A tryptophan on a short helix near the end of the chain marks one edge of this site on a DUF2267 domain-containing protein from Pseudomonadota. The binder is a 91-residue minibinder. All structures and binding effects described here come from computation, not experiment.

Target sequence: MSLTGLEVFDETLHKTNTWLKEIGEMLGSDRREAYQALRAVLHCLRDRLTIDEAAHLGEQLPMLIRGIYYEAWRPAGKPEKIRSREEFLALIDTRLPNTALVNREDAVRAVFQTLENHVSAGEIGHVVQSLPKEIRALWPVTWASSGPAAK

Starting binder: NRRRRRRRRIRRRLKKLIKKAAELALKAMDLRREMKKAKKKRKKKGDKHGKKGRKRRRFPSKKEIKAAMKRLNSIFIMLRVLARKMRILLQ

Modelled complex:
């Protein structure tokens, strides 16, 4: 059944709800909190990438999520000079509302896993390779490459 | 009595979180075991791609292994969240 009467709008709504459901399940949070996590993490990731890298990633996002991703983007001065895990997580804190119950690191890991689930492996590889080591470590470790890493 | 009621609530919540964490951990262990078996068999099959004689799928496909990996990673994130909630309760 078409919710909007236009399939492309229905599709982007469906895909956005799918992403929010995945994030919410991982975080044990409702859709509003999942949305806040998605927005905060996408903005901080976008701002840590060069203009070209951010644009390439954006091309693989569903239409509505791409709109969220590009919101308030100021490409001048990017990438931000953020190297440490703590600096990146501090930026996440500035993008989450002060009432957020979601832990900043959990939010990052859940959103990065959702990106891995839906964005091509090639593009994820490019994004990950462009990040400092400490931020790269927040991305999911593939089972094939990590061995018995989870404990 | 109020301190006793508070401790009972915390203990009850902790029990729920531990049970969910145990269920997720068992699922993760099973998935990891299945993925290791599948990857070992895929490497073997890659070198010895035999005749297609019979269309019996004995090993998970590359797509199925990838899907299992995504689920496993998601379970690990859920476990991290549960561990954090338990730490907060114990403070």
């Amino acid at each position: 059944m078409s919710l909007t009467g236009l399939e492309v709008f229905d599709e982007t709504l469906h895909k956005t709800n799918t992403w929010l459901k995945e994030i919410g399940e991982m975080l044990g949070s409702d859709r509003r909190e999942a949305y806040q996590a998605l927005r905060a993490v996408l903005h901080c990731l976008r701002d840590r990438l060069t203009i070209d890298e951010a644009a390439h990633l954006g091309e693989q996002l569903p239409m509505l999520i791409r709109g969220i991703y590009y919101e308030a983007w100021r490409p001048a001065g990017k990438p931000e000079k953020i190297r440490s895990r703590e600096e990146f997580l501090a930026l996440i804190d500035t993008r989450l509302p002060n009432t957020a119950l979601v832990n900043r690191e959990d939010a990052v890991r859940a959103v990065f896993q959702t990106l891995e689930n839906h964005v091509s492996a090639g593009e994820i590889g490019h994004v990950v390779q462009s990040l400092p080591k400490e931020i790269r470590a927040l991305w999911p470790v593939t089972w094939a490459s990590s061995g018995p890493a989870a404990k | 009595n109020r301190r006793r009621r508070r401790r009972r609530r915390i203990r009850r919540r902790l029990k729920k979180l531990i049970k969910k964490a145990a269920e997720l951990a068992l699922k993760a262990m099973d998935l990891r075991r299945e993925m290791k078996k599948a990857k070992k068999k895929r490497k073997k099959k890659g070198d010895k791609h035999g005749k297609k004689g019979r269309k019996r799928r004995r090993f998970p496909s590359k797509k199925e292994i990838k899907a299992a990996m995504k689920r496993l990673n998601s379970i690990f994130i859920m476990l991290r969240v549960l561990a954090r909630k338990m730490r907060i309760l114990l403070q």

That tryptophan is the target's W143, initially touched by the binder's R32 and M69. The binder's second helix supplies most contacts, running past the target's Q113 and nonpolar M26 and L27 to acidic E105 and D106. Each round makes replacements in the working design, the best binder so far.

## Round 1: positions 32 and 81

What does R32K + V81I do?

Result: A large predicted loss. The binder's R32, on the first helix, lay against the target's W143, and V81 against its L27 and D106. The variant has no reliable pose. Lysine lacks arginine's flat stacking group and isoleucine needs more room than valine, but neither can be blamed individually.

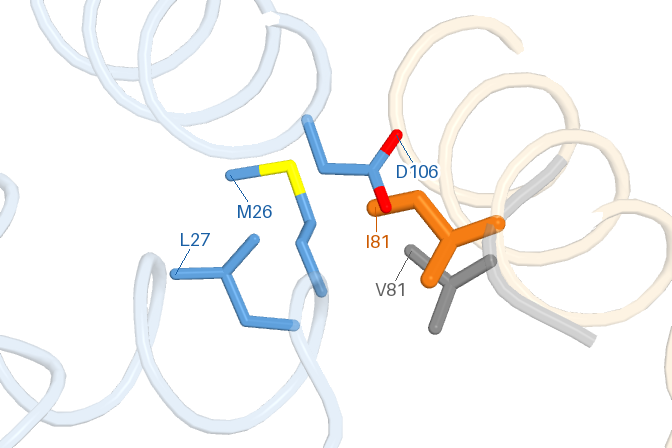
V81I beside the target's M26, L27 and D106, with the old side chain gray, the new one orange and target residues blue. These views use one predicted model apiece and draw its polar contacts as dashes; the text follows the consensus of the predictions, so the two can differ.

## Round 2: positions 72 and 84

How does L72F + R84S fare?

Result: The pair is expected to reduce affinity sharply, and no convincing pose emerges. The binder's L72 had no steady target contact, whereas R84 hydrogen-bonded to the target's N103 and formed a salt bridge with D106. Serine's short, neutral side chain is a plausible cause, though phenylalanine may contribute.

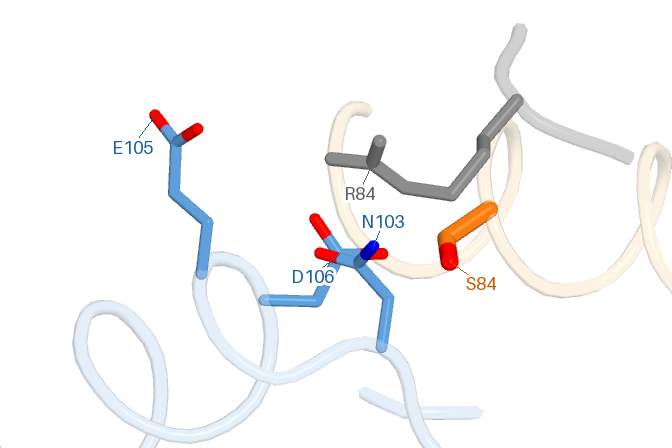
R84S laid onto the earlier pose, near the target's N103, E105 and D106.

## Round 3: position 70

What follows from K70L?

Result: A predicted gain, so L70 enters the working design. Lysine rested against the target's N117. Leucine instead touches E116 and P140, and its backbone hydrogen-bonds to Q113, which the binder's S74 now also meets. A shorter, uncharged side chain may settle more easily here.

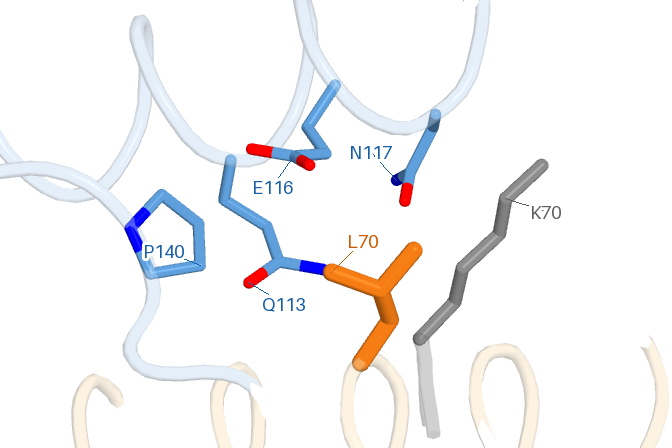
K70L among the target's Q113, E116, N117 and P140.

## Round 4: position 69

What is the effect of M69F?

Result: Predicted affinity falls steeply. Methionine was now touching the target's T142, and with phenylalanine the binder has no dependable pose. A rigid ring may fit this particular arrangement less well than a flexible chain.

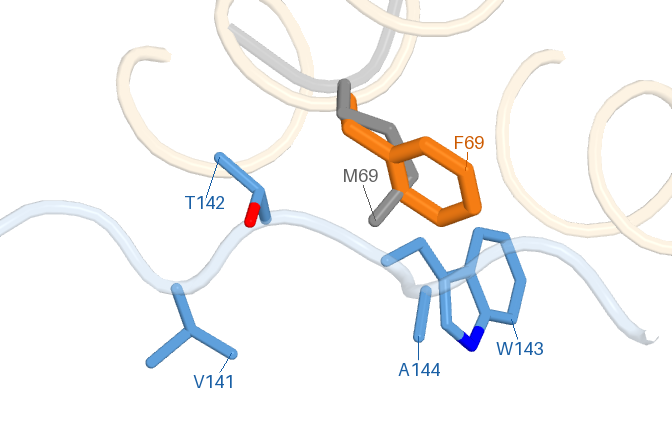
M69F overlaid on the earlier pose, beside the target's V141, T142, W143 and A144.

## Round 5: positions 25 and 28

What comes of A25M + A28L?

Result: A large loss is predicted, with no trustworthy pose. Neither first-helix alanine had a steady target contact, so lost contacts cannot explain it. Larger side chains might disturb the binder's own packing.

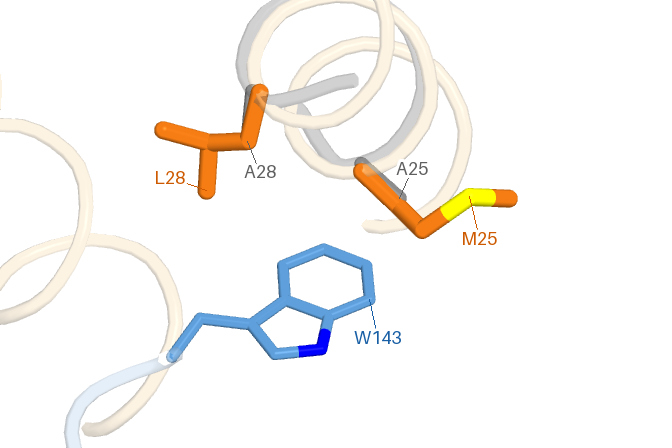
A25M + A28L laid onto the earlier pose, with the target's W143.

## Round 6: positions 69 and 73

How does M69F + N73G compare with the working design?

Result: It is expected to reduce affinity, though less than M69F alone. F69 reaches the target's W143, but glycine gives up N73's hydrogen bond to Q113 and contact with P140. The binder's L70 and S74 lose contacts too. Glycine may help accommodate the ring at the cost of those interactions.

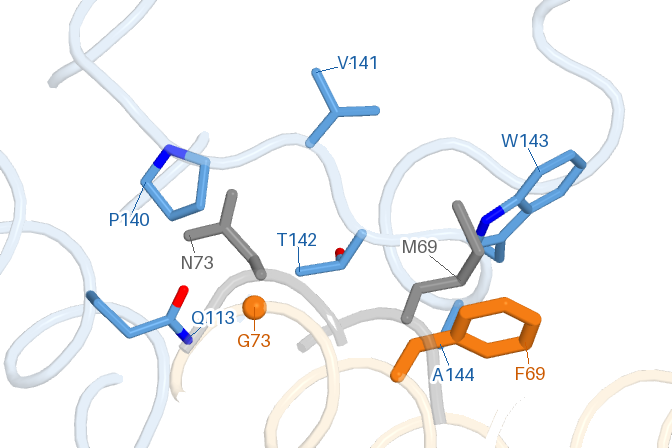
M69F + N73G near the target's Q113, P140, T142 and W143.

## Round 7: position 18

What does I18R bring?

Result: It is expected to enhance affinity, and R18 is carried forward. Neither side chain at this first-helix position steadily touches the target, so the contacts leave the gain unexplained.

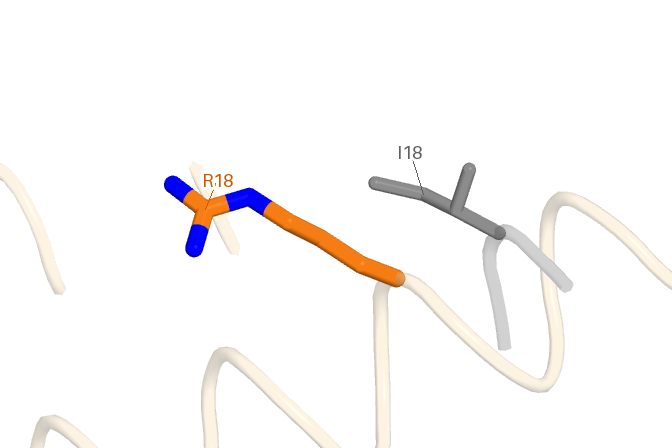
I18R with the old binder laid onto the new pose and no target residue close enough to draw.

## Round 8: position 69

What happens with M69W?

Result: Predicted affinity is about the same, and methionine stays. It has no steady target contact at this stage, while tryptophan reaches the target's A144, G147 and P148. The position can evidently hold a large ring, but the added contact brings no clear benefit.

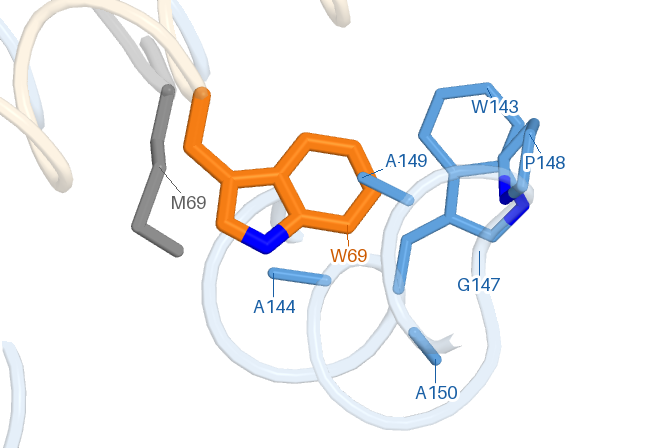
M69W near the target's W143, A144, G147 and P148.

## Round 9: positions 42 and 70

Where does R42L + L70N lead?

Result: To a predicted gain, and both join the working design. On the first helix, R42 had no steady target contact, while leucine lies against the target's W143, a good nonpolar match. N70 trades leucine's contacts with E116 and P140 for hydrogen bonds to the target's Q113 and N117, pairing amide with amides.

The binder's I65 also meets W143, its M69 touches V141, and its K66 hydrogen-bonds to the backbone of E116. Either replacement, or both, could account for the gain.

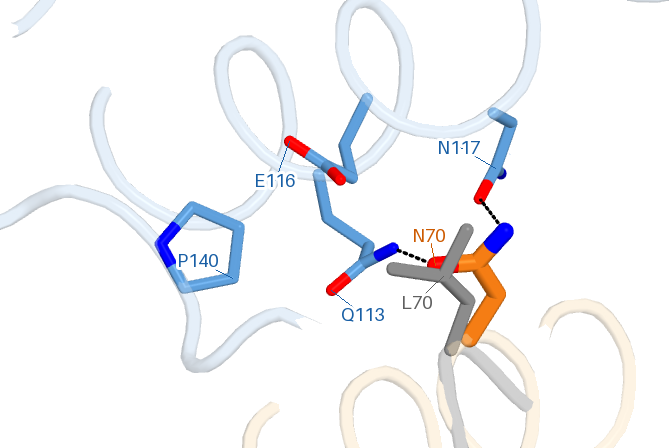
L70N among the target's Q113, E116, N117 and P140.

## Round 10: position 66

Does K66R change anything?

Result: Little, in predicted affinity, so lysine remains. Arginine keeps the hydrogen bond to the target's E116 backbone, adds one to V119's backbone, forms a salt bridge with E116 and touches A121. However, it leaves W143, and the binder's M69, N70 and N73 each lose an interaction. These changes may cancel.

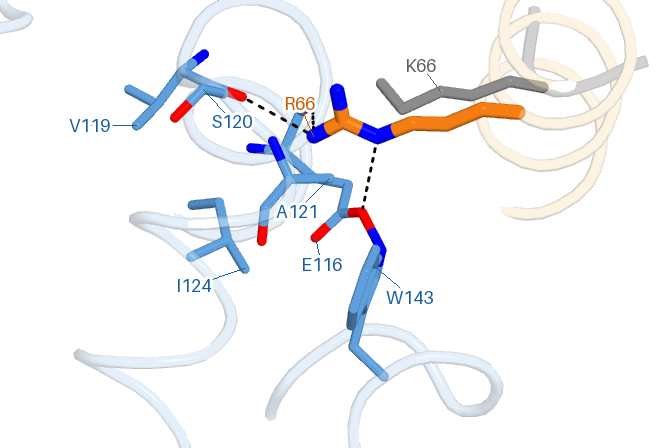
K66R near the target's E116, V119, A121 and W143.

## Round 11: positions 69 and 73

What does M69F + N73G do in the current working design?

Result: This time the prediction is essentially level, and the pair is not kept. F69 extends methionine's contact with the target's V141 to T142, W143 and S146. Glycine loses N73's hydrogen bonds to Q113 and the V141 backbone, while the binder's N70 loses its hydrogen bonds and L42 leaves W143. Broader packing may offset the missing polar contacts.

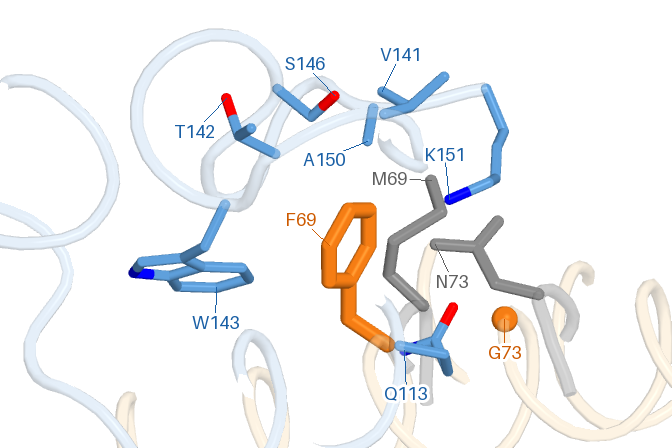
M69F + N73G beside the target's Q113, V141, T142, W143 and S146.

## Round 12: position 46

How does G46R turn out?

Result: No appreciable change in affinity is expected, and glycine stays. Neither residue at this first-helix position steadily contacts the target, although the binder's L42 slips off the target's W143.

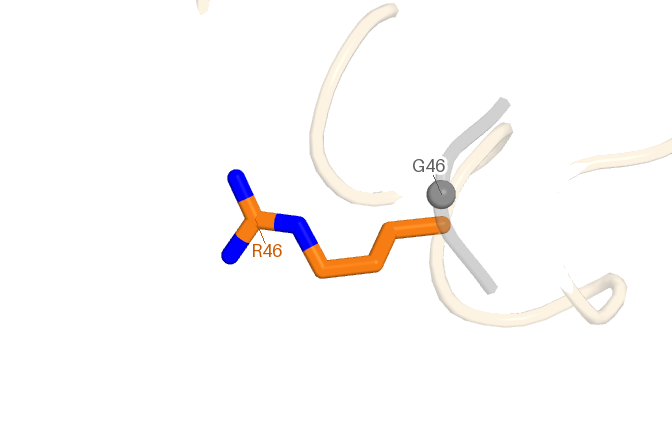
G46R, with no target residue near enough to draw.

## Round 13: position 80

What is the consequence of R80T?

Result: A large predicted loss. Arginine formed a salt bridge with the target's E105 and lay against R109 despite their like charges. Threonine holds neither, the pose shifts, and the binder's L42, K66 and M69 lose interactions. The long, positive side chain probably helps position the whole binder.

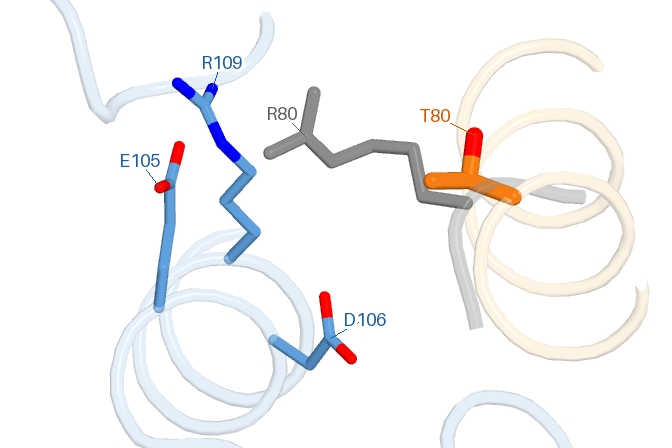
R80T near the target's E105, D106 and R109.

## Round 14: position 39

What about the charge reversal K39E?

Result: Expected affinity hardly moves, and lysine is retained. Glutamate on the first helix still touches the target's W143, but the hydrogen bond to S146 goes, as does the binder's M69 contact with V141. Charge seems to matter little here.

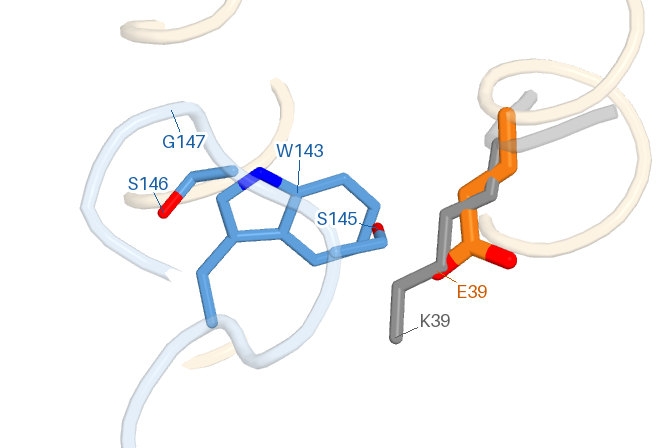
K39E beside the target's W143, S145, S146 and G147.

## Round 15: positions 29 and 62

What results from M29A + K62E?

Result: The pair is predicted to be roughly neutral and is not adopted. Binder position 29 has no steady target contact either way. E62 drops lysine's contact with the target's W143, and the binder's K66 loses its hydrogen bond to the E116 backbone, suggesting both are dispensable.

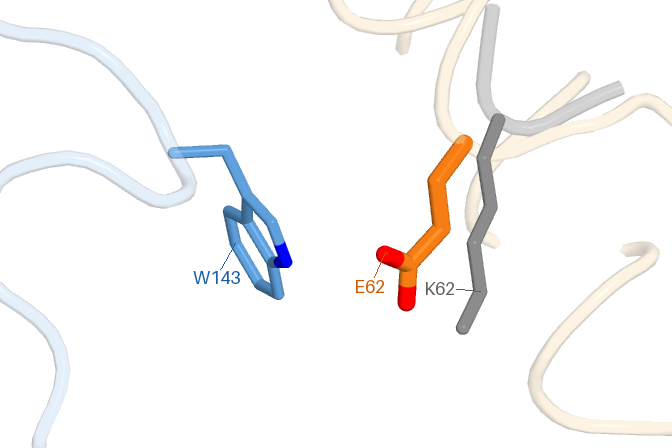
K62E near the target's W143.

## Round 16: position 69

What difference does M69N make?

Result: Almost none to predicted affinity, so methionine stays. Asparagine exchanges packing against the target's V141 for hydrogen bonds to the backbones of V141 and W143, and touches T142 and W143. The binder's L42 and N73 each lose a packing contact, perhaps balancing the new bonds.

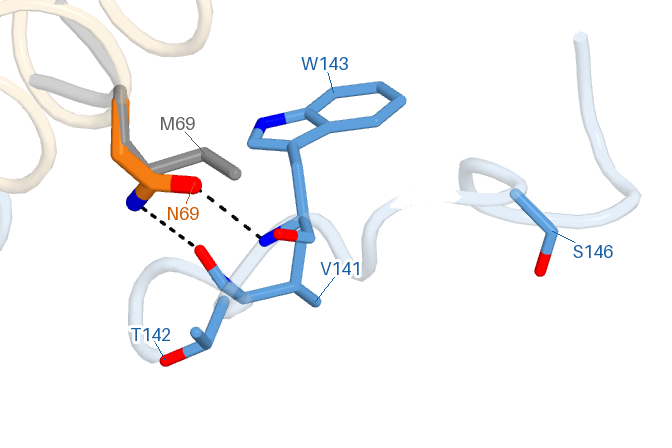
M69N beside the target's V141, T142, W143 and S146.

## What this target wants

The best design overall comes from round 9. It carries I18R + R42L + K70N, with a confidently modelled interface and a large predicted gain over the start.

Final binder: NRRRRRRRRIRRRLKKLRKKAAELALKAMDLRREMKKAKKKLKKKGDKHGKKGRKRRRFPSKKEIKAAMNRLNSIFIMLRVLARKMRILLQ

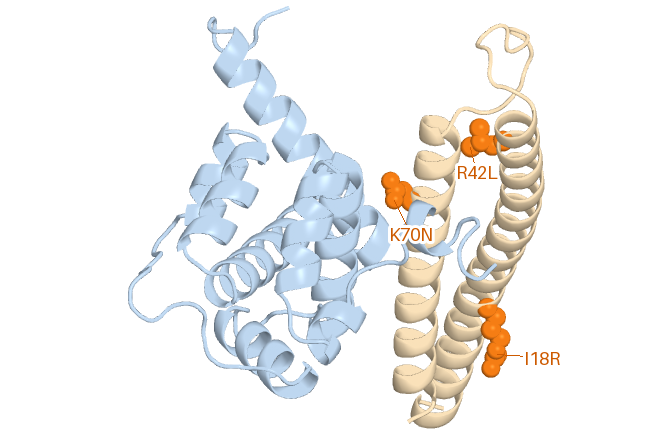
The final complex, with the target pale blue, the binder pale orange and side chains that differ from the start as orange spheres.

The predictions favor a second helix with long, positive side chains facing the target's E105 and D106. Binder R80 has the clearest support, while R84 was only changed in a pair. Nonpolar I77, M78 and V81 cover the target's M26 and L27, though their individual importance is untested.

Further along, the favored design places binder amides N70 and N73 against the target's Q113, with N70 also bonding to N117. Leucine at 70 also outperforms lysine. Binder L42, I65 and several lysines surround the target's W143, although individual contacts there can be lost at little predicted cost. R18 is favored without steady target contact.

The predictions argue against short, neutral replacements for R80, and against the pairs R32K + V81I, L72F + R84S and A25M + A28L. Binder position 69 accepts aromatic or polar side chains in some backgrounds, but none improves on methionine, and phenylalanine can be very costly.